Reading a nanobody interface on a rubrerythrin-domain protein, one substitution at a time

One histidine stands out on this target. It lies on a helix among leucines and charged side chains, and it can both stack against a flat ring and form hydrogen bonds. The target is a rubrerythrin diiron-binding domain-containing protein from Chloroflexi bacterium RBG_16_50_9, and the binder is a nanobody, a single antibody domain that reaches its target mainly through three loops, CDR1 to CDR3. Structures and outcomes alike are computed, not measured: each effect comes from comparing how a structure prediction model scores the interfaces.

Target sequence: MGSNIKALATELDAIQTAMDMENKTYDFYKGQGGNATYDAERGFYETLAAEEREHHLVLLDYYEYLKDPAGWFVRKEHPSLDGG
Starting nanobody: EVQLQASGGGFVQPGGSLRLSCAASGYTSLIKATGWFRQAPGKEREFVSAILLDEGGDTYYADSVKGRFTISRDNSKNTVYLQMNSLRAEDTATYYCAPSFFYEGVDEEENYVYWGQGTQVTVSS

Here is the predicted structure of the unmutated complex.
Amino acid sequence: MGSNIKALATELDAIQTAMDMENKTYDFYKGQGGNATYDAERGFYETLAAEEREHHLVLLDYYEYLKDPAGWFVRKEHPSLDGG
Amino acid sequence: EVQLQASGGGFVQPGGSLRLSCAASGYTSLIKATGWFRQAPGKEREFVSAILLDEGGDTYYADSVKGRFTISRDNSKNTVYLQMNSLRAEDTATYYCAPSFFYEGVDEEENYVYWGQGTQVTVSS
């Protein structure tokens, strides 16, 4: 197995681990918000959960790029504008 | 990339049944839940049902479909089904399935990405 393939697999594993951590943190904040007594407390946890969701989506986008760079570029340029 | 394809829609009379399928491809090990949403003309897209893809397989339903719809998955976790029984005219909509990467907030549309084309369900006498 070539070193480039092994390095890519290690990076993909690290990104997946980071996404799993973001998931656990997101779930924790959503749970805390669901248990909140006051609107301000709920809003605080909902904001934290939204930030974790955004972090996860950024990592996912990078993961998709590493898995399939050509497909990733096609998806980024293929909105309805390619016909127009 | 993850792709989820909804299929199985059709034209059915009130009281009838349909079974929708949602087939997943790509890096499916990252998906934590599959959700079904629907959108009728002139209305906002609304949550229908979701199933967690962990060992527990917990299921969730909107109140409007509880007791009539059943979500399930095959053993591979690559296909999720929505069995729709006792269909009513108000169930007429385009039905979409989408992956979520979170176990919580299964009814929150912003947790779902990669929305594919839906499948049309029409309930009319």
């Amino acid at each position: 197995m070539g070193s480039n393939i092994k390095a890519l697999a290690t990076e993909l594993d690290a990104i997946q681990t980071a996404m799993d951590m973001e998931n656990k943190t997101y779930d924790f904040y959503k749970g805390q918000g669901g248990n909140a007594t006051y609107d301000a407390e709920r809003g605080f946890y909902e904001t934290l959960a939204a930030e974790e969701r955004e972090h996860h989506l950024v990592l996912l986008d990078y993961y998709e790029y590493l898995k399939d760079p050509a497909g990733w570029f096609v998806r980024k340029e293929h909105p309805s504008l390619d016909g127009g | 990339e993850v792709q989820l394809q909804a299929s199985g829609g059709g034209f059915v009379q009130p009281g009838g049944s349909l079974r929708l399928s949602c087939a997943a491809s790509g890096y499916t090990s990252l998906i934590k839940a599959t959700g079904w949403f629907r959108q009728a003309p002139g209305k906002e897209r609304e949550f229908v049902s979701a199933i967690l893809l962990d060992e527990g397989g917990d299921t969730y339903y909107a109140d409007s479909v509880k007791g009539r719809f059943t979500i399930s998955r095959d053993n591979s976790k690559n296909t999720v089904y929505l069995q729709m029984n006792s269909l009513r005219a108000e169930d007429t909509a385009t039905y979409y399935c989408a992956p979520s990467f979170f176990y919580e907030g299964v009814d929150e549309e912003e947790n779902y990405v990669y929305w594919g084309q839906g499948t049309q369900v029409t309930v009319s006498s």

Residues are numbered sequentially along each chain, not by an antibody scheme. The histidine is H56. Along its helix lie R53, L57, L60 and E64, and another helical stretch supplies Q16, M19, N23, Y26, D27 and K30. The model has no trusted placement for the starting nanobody, which serves as the first baseline. Each mutant is compared with the baseline of the moment, and only a mutant that beats it replaces it.

1. What happens when a large, greasy ring near the start of CDR3 becomes a small, polar side chain, F101T? The substitution is predicted to be helpful, and T101 joins the baseline. The old contacts of F101 can't be read, because the starting pose isn't trusted. In the new model, the backbone of T101 hydrogen-bonds to target N23, while its side chain hydrogen-bonds to H56 and rests against it. Threonine probably suits this spot because it is compact and still offers a polar group to the histidine.

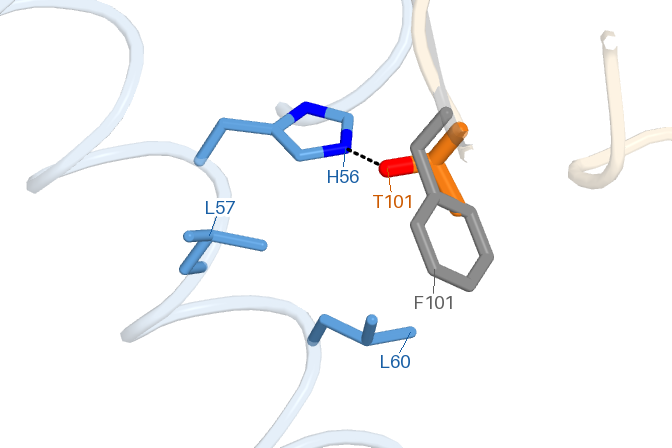
Close-up of F101T, with the old side chain in gray, the new one in orange and target residues H56, L57 and L60 in blue. The close-ups each come from a single predicted structure, whose polar contacts are dashed; the text goes by what most predictions agree on, which may be fewer bonds.

2. Near the far end of CDR3, can a flexible amide stand in for an aromatic ring, as in Y114Q? Computed binding goes down, so Y114 stays. In the baseline, Y114 lies against target L60 and E64 and hydrogen-bonds to E64. Q114 keeps no steady contact with the target. Glutamine is polar enough to hydrogen-bond, but it has no ring to cover L60, which may be part of the loss.

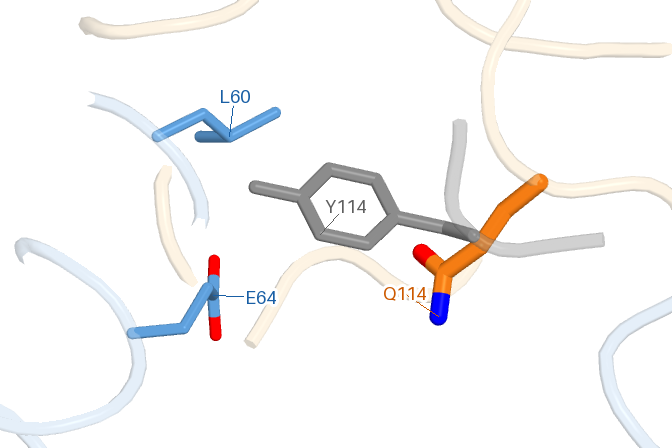
Close-up of Y114Q beside target residues L60 and E64.

3. How much does a new negative charge matter in CDR2, where G56D replaces a residue with no side chain? The substitution is predicted to be harmless, with no real change, and it isn't carried forward. Neither G56 nor D56 makes steady contact with the target. The position seems to lie outside the working interface, so a charge there has little to help or disturb.

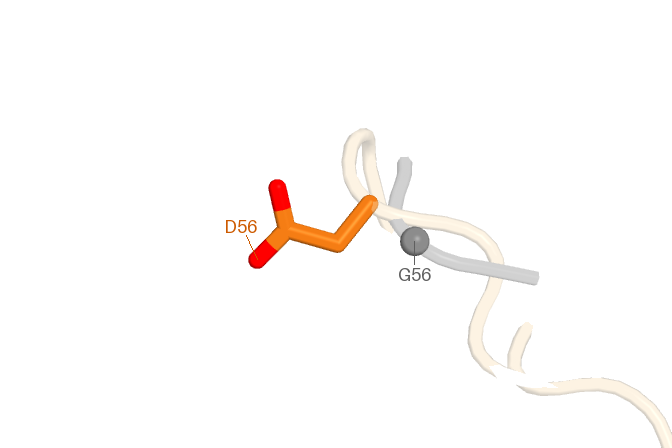
Close-up of G56D, where no target residue is close enough to be drawn.

4. Threonine entered at position 101; what does it do next door, in F102T? Here the predicted effect is strongly negative, and the baseline keeps F102. That phenylalanine packs against target N23, Y26, R53 and H56, reaching both helical stretches. With T102, the model no longer settles on a placement it trusts, so no new contacts can be read. A likely reason is size: threonine is too small to fill the space of a phenyl ring.

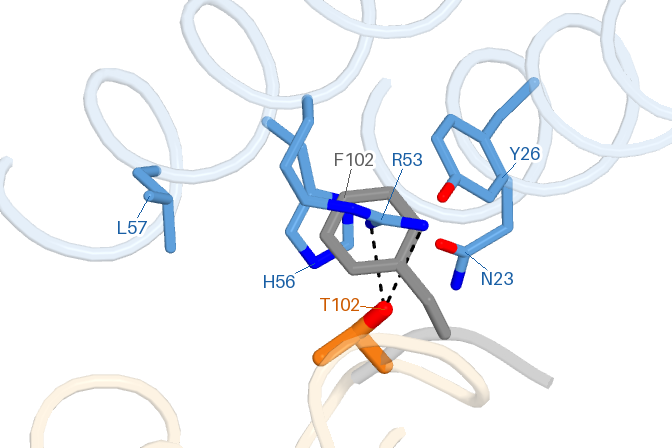
Close-up of F102T with target residues N23, Y26, R53, H56 and L57.

5. What if three CDR3 positions change together, T101L/G105N/E110D? Computed binding goes down sharply, and none of the three is kept. In the baseline, T101 holds N23 and H56, G105 only grazes Y26, and E110 lies along R53. The mutant has no dependable pose. Leucine can't replace the side-chain hydrogen bond to H56, and aspartate keeps the charge of E110 on a shorter arm, but the trial can't say which substitution does the damage.

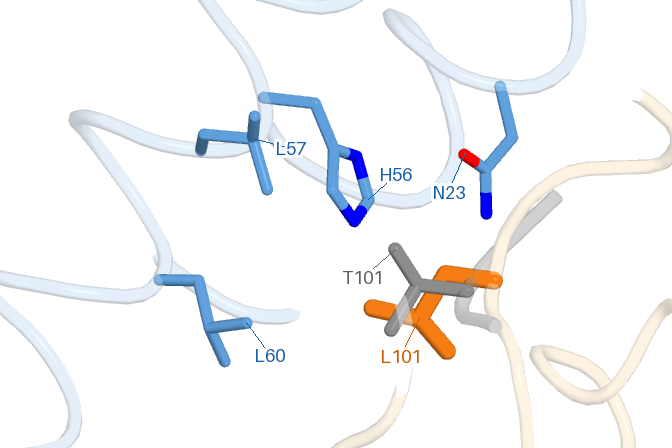
Close-up of T101L with target residues N23, H56, L57 and L60.

6. Can CDR1 and CDR3 be altered at once, with S29I/Y103H/G105D? This mutant is predicted to be very harmful, and the baseline stands. S29, in CDR1, hydrogen-bonds to target Q16, while Y103 and G105 make only slight contact with D27 and Y26. Afterward the binder's position is uncertain. Isoleucine can't make the serine's side-chain hydrogen bond, and D105 brings a negative charge to the neighborhood of D27. Either could contribute, but the blame can't be divided.

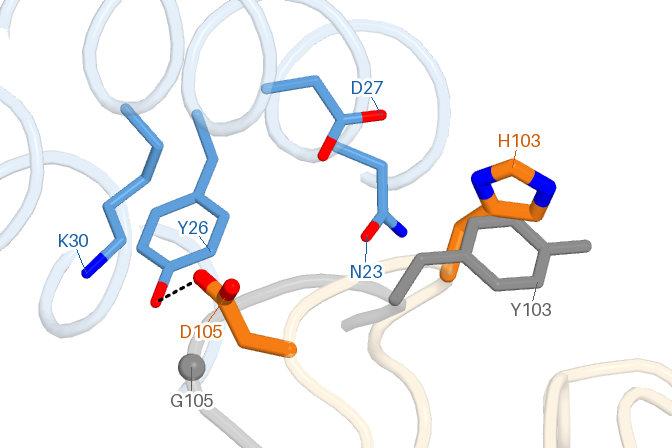
Close-up of G105D and Y103H with target residues N23, Y26, D27 and K30.

7. Do gentler-looking swaps fare differently, as in L30I/F102L/Y103R, where two of the three stay greasy? The predicted effect is negative by a wide margin, and nothing is carried forward. L30, in CDR1, nestles among target Q16, M19 and Y63, and F102 covers its patch around H56. Both sets of contacts become unreadable as the trusted pose disappears. Leucine is nonpolar like phenylalanine but lacks the flat ring, a plausible weakness, though the three substitutions remain entangled.

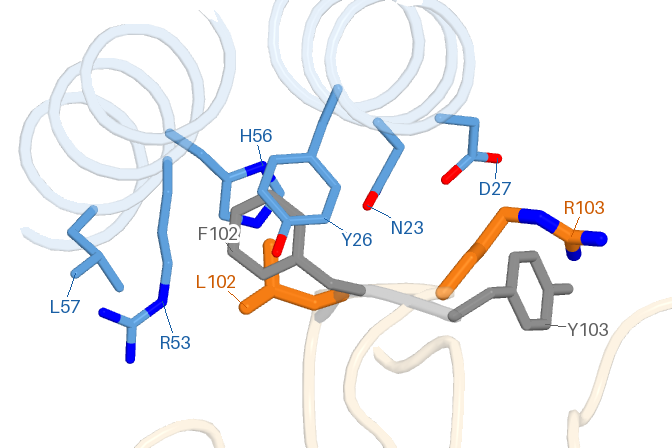
Close-up of F102L and Y103R with target residues N23, Y26, D27, R53, H56 and L57.

8. What does a more polar, partly charge-reversed loop do, in T101Y/E104K/N111Q? Computed binding goes down, though less steeply than in the trials that lose their pose, and the baseline is unchanged. Y101 lies on H56 and L60 but gives up the hydrogen bonds to N23 and H56. K104 gains a backbone hydrogen bond to D27, yet it now sits against K30, another positive charge. Q111 keeps a hydrogen bond to Y26 and loses the one to R53, and elsewhere E108 loses its salt bridge (a pairing of opposite charges) with R53. The lost polar contacts may outweigh the gains; no single substitution can be blamed.

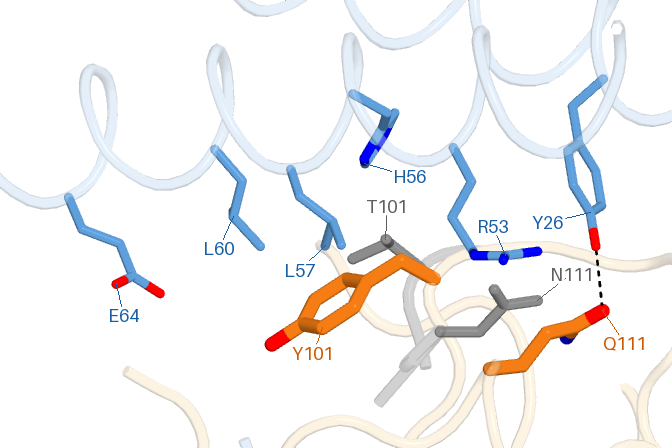
Close-up of T101Y and N111Q with target residues Y26, R53, H56, L57, L60 and E64.

9. Would F102 tolerate a close relative, tyrosine, when the mutant is S29R/T101I/F102Y? The combination is predicted to be severely harmful, and all three baseline residues remain. The model loses confidence in the pose, and with it the S29 contact to Q16, the T101 contacts to N23 and H56, and the F102 packing. Isoleucine has no side-chain hydrogen bond to offer H56, and tyrosine adds a polar hydroxyl to a ring in a packed spot. Both are possible causes, neither isolated.

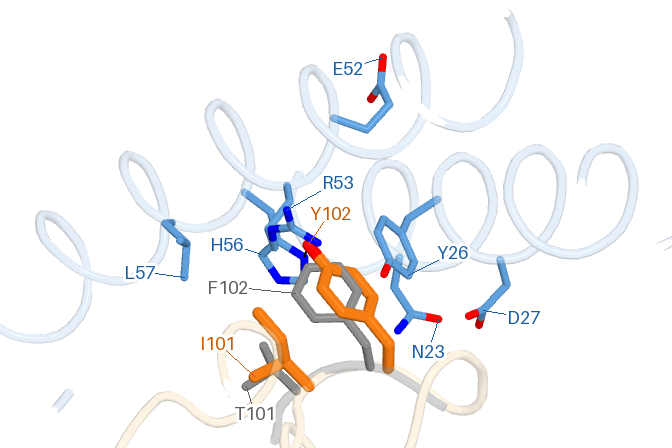
Close-up of F102Y and T101I with target residues N23, Y26, D27, E52, R53, H56 and L57.

10. And if the ring is removed altogether while charges shift around it, in F102G/Y103E/E110L? Computed binding goes down heavily, leaving the baseline as it was. Glycine has no side chain to cover N23, Y26, R53 and H56. E103 would put a negative charge near D27, also negative, and L110 would drop the charge that E110 sets beside R53. Each change looks unfavorable, but with no trusted pose their shares can't be separated.

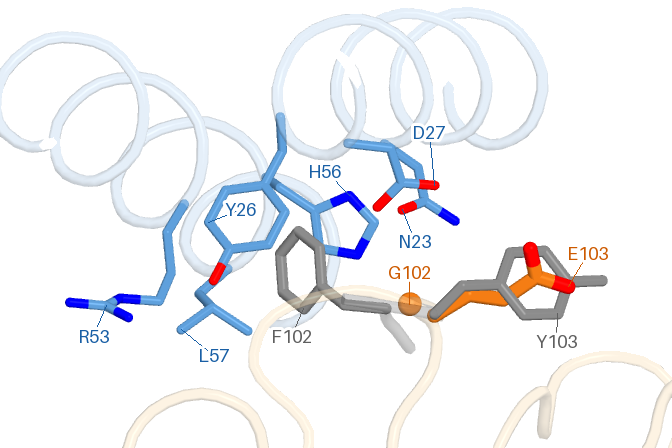
Close-up of F102G and Y103E, the mutant laid onto the earlier design's pose, with target residues N23, Y26, D27, R53, H56 and L57.

11. What if the middle of CDR3 turns from negative toward positive and its end becomes smaller, in Y103R/E104M/Y114N? The predicted effect is positive, and all three substitutions enter the baseline. R103 forms a salt bridge with D27, where Y103 only brushed it. M104 lies against D27 and K30, whereas E104 had put a negative charge next to D27. N114 gives up most of the Y114 contact, keeping a light touch on E64. Better charge matching around D27 is a reasonable explanation, although the trial doesn't show whether Y114N helps or is merely tolerated.

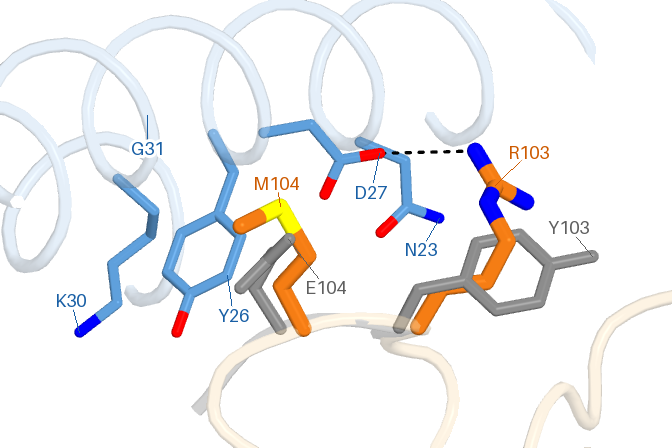
Close-up of E104M and Y103R with target residues N23, Y26, D27, K30 and G31.

12. Is a polar side chain needed at position 111, late in CDR3, or will a greasy one do, as in N111V? The substitution is predicted to be helpful, and V111 joins the baseline. This is surprising from the contacts alone: N111 hydrogen-bonds to Y26 and R53, while V111 only grazes them. In exchange, the backbone of M104 gains a hydrogen bond to Y26. Valine may also avoid the cost of burying a polar amide, but the contacts don't settle the matter.

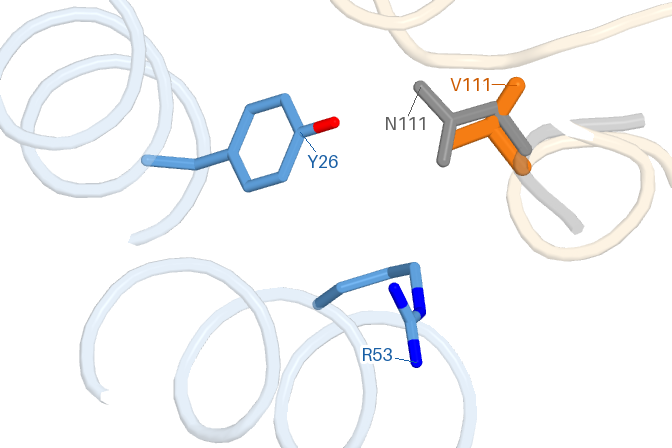
Close-up of N111V with target residues Y26 and R53.

13. Two positions along, how does the loop respond to slightly more bulk, V113I? The predicted effect is strongly negative, so V113 stays. Both side chains pack against target L60, which means the direct contact is preserved. What disappears is the M104 backbone hydrogen bond to Y26. The longer isoleucine may not fit without disturbing the loop, but these contacts don't fully explain so large a drop.

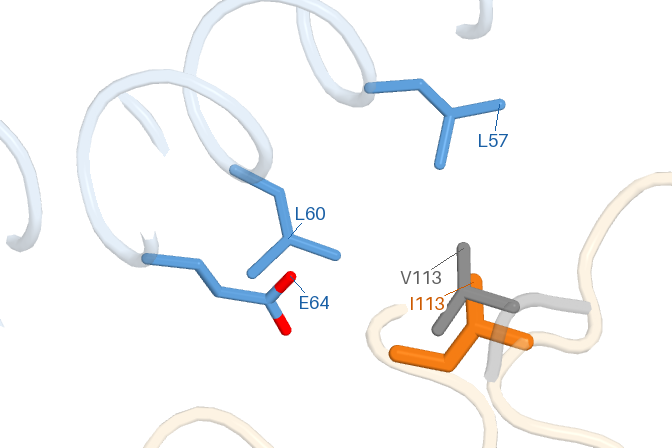
Close-up of V113I with target residues L57, L60 and E64.

14. Does position 103 need its charge, or is a polar side chain enough, as in R103N? Computed binding goes down by a large step, and R103 is retained. In the current baseline the arginine only lightly touches D27, and N103 does the same. Elsewhere, M104 loses its backbone hydrogen bond to Y26 and its packing on K30, while the binder's E1 settles against E64. Asparagine has no positive charge to attract D27, which probably matters even without a close contact.

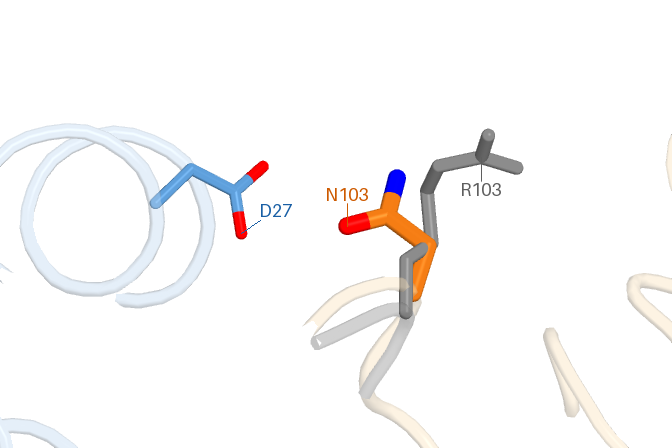
Close-up of R103N with target residue D27.

15. Can N114 shrink further, to serine, in N114S? This is predicted to be very harmful, and N114 stays. The asparagine's light touch on E64 is gone, and S114 makes no steady contact. F102 loses its packing on L57, and M104 its backbone hydrogen bond to Y26. K32 gains a salt bridge with target D20, and E108 moves away from the like-charged E46, but neither rescues the prediction. Serine may be too short to reach E64, though such a small lost contact hardly accounts for the size of the effect.

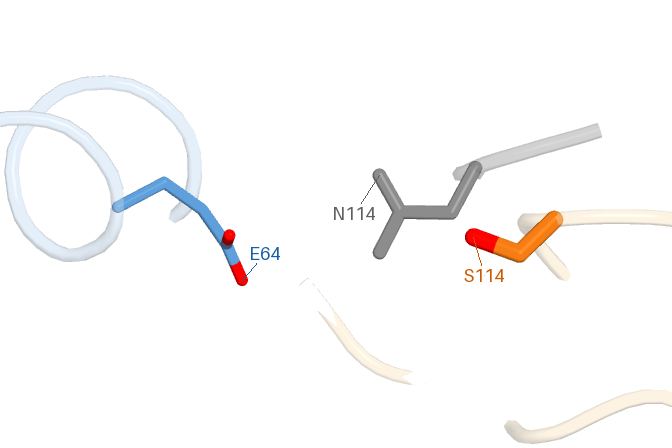
Close-up of N114S with target residue E64.

16. Back in CDR1, what does a negative charge do at position 29, in S29D? The substitution is predicted to be harmless, about level with the baseline, which keeps S29. In this baseline the serine makes only slight contact with Q16, and so does D29. Q16 is polar but uncharged, so it probably has little reason to favor or reject the new charge.

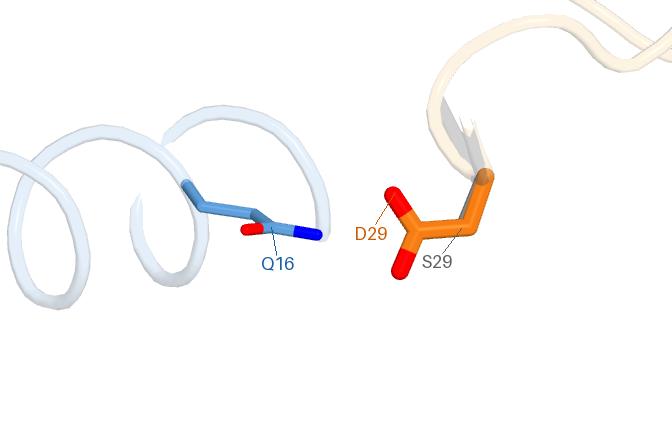
Close-up of S29D with target residue Q16.

17. How does the improved baseline take S29N/T101H/F102L? Computed binding goes down drastically, and none of these is kept. T101 holds N23 and H56 and now also rests on L60; F102 covers Y26, R53, H56 and L57. The mutant's pose can't be trusted, so those contacts have no readable replacements. Histidine is polar but bulkier than threonine, and leucine again lacks a ring. Either may hurt, but the trial doesn't separate them.

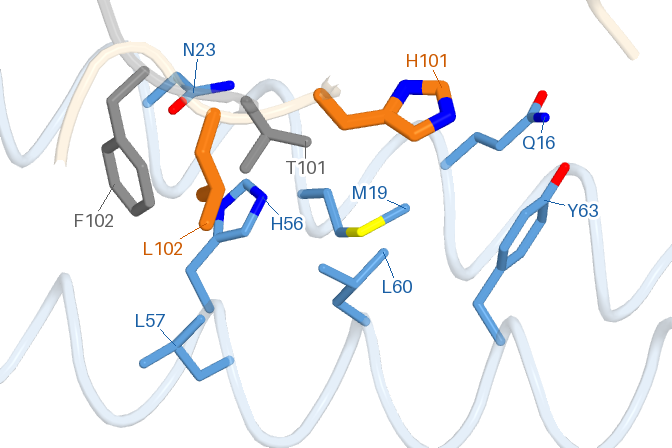
Close-up of F102L and T101H with target residues Q16, M19, N23, H56, L57, L60 and Y63.

18. If a greasy side chain suits position 104, would an aromatic one, M104F? The predicted effect is negative and large, so M104 remains. The binder shifts: F104 packs on N23, K24 and D27, and its backbone hydrogen-bonds to N23 instead of Y26. R103 gains a backbone hydrogen bond to N23, and E108 gains a hydrogen bond to Y26. The rigid ring probably can't occupy the space of the flexible methionine, although the new contacts alone don't reveal why the shifted pose is so much poorer.

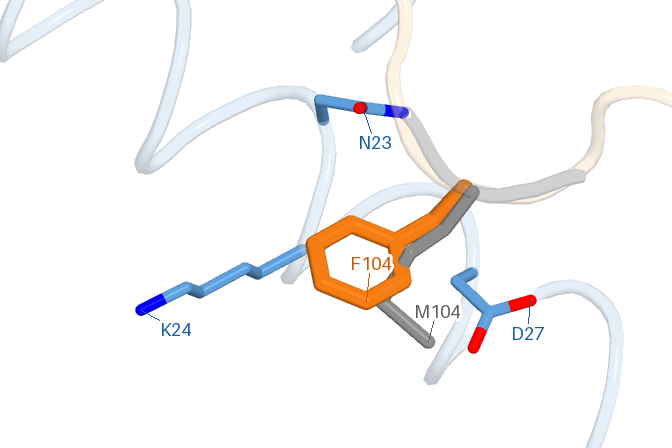
Close-up of M104F, the old binder laid onto the new pose, with target residues N23, K24 and D27.

19. Finally, can a smaller, more polar aromatic ring serve at position 102, in F102H? It is predicted to be strongly harmful, and F102 stays. The phenylalanine's packing on Y26, R53, H56 and L57 has no dependable successor, because the model can't place this mutant with confidence. Histidine is flat and aromatic, but its polarity probably suits this packed spot poorly.

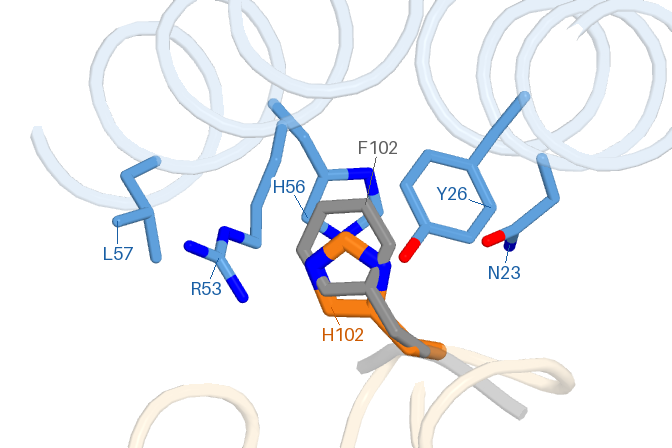
Close-up of F102H with target residues N23, Y26, R53, H56 and L57.

The overall best is therefore the baseline reached in trial 12, which carries F101T/Y103R/E104M/N111V/Y114N. Its computed binding is far better than the starting design's, and its modelled interface earns moderate confidence.

Final nanobody: EVQLQASGGGFVQPGGSLRLSCAASGYTSLIKATGWFRQAPGKEREFVSAILLDEGGDTYYADSVKGRFTISRDNSKNTVYLQMNSLRAEDTATYYCAPSTFRMGVDEEEVYVNWGQGTQVTVSS

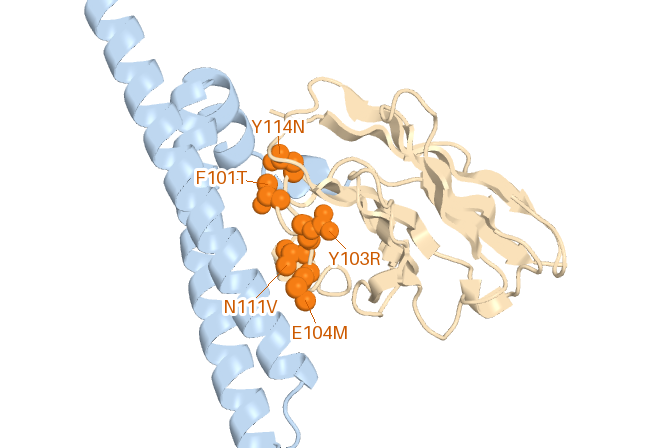
The whole final complex, with the target in pale blue, the binder in pale orange and the side chains that differ from the start as orange spheres.

What does this target want from a binder? The predictions favor a CDR3 built around F102, a large nonpolar ring over Y26, R53, H56 and L57. Threonine and histidine each fail there alone, and leucine, tyrosine and glycine fail in combinations. Beside it, position 101 favors a small polar residue: threonine reaches N23 and H56, while the bulkier or greasier alternatives do worse, always alongside other changes.

Around D27, the predictions favor positive charge at 103 and a flexible, uncharged side chain at 104; asparagine at 103 and phenylalanine at 104 are both costly. Valine suits 111, and at 113 it packs on L60 with no room, apparently, for isoleucine. At 114, asparagine is accepted within a winning combination, but serine is not. L30, among Q16, M19 and Y63, and E110, beside R53, look worth keeping, though their replacements were tried only in groups. In the final model E108 pairs with K30 and E1 with R75, though each also sits near a target glutamate, and W115 rests on D82.

Positions 29 and 56 each accept an aspartate with little predicted change, so they offer little leverage. Above all, the predictions warn against shrinking or polarizing F102, placing negative charge near D27, and adding bulk where the loop is already packed.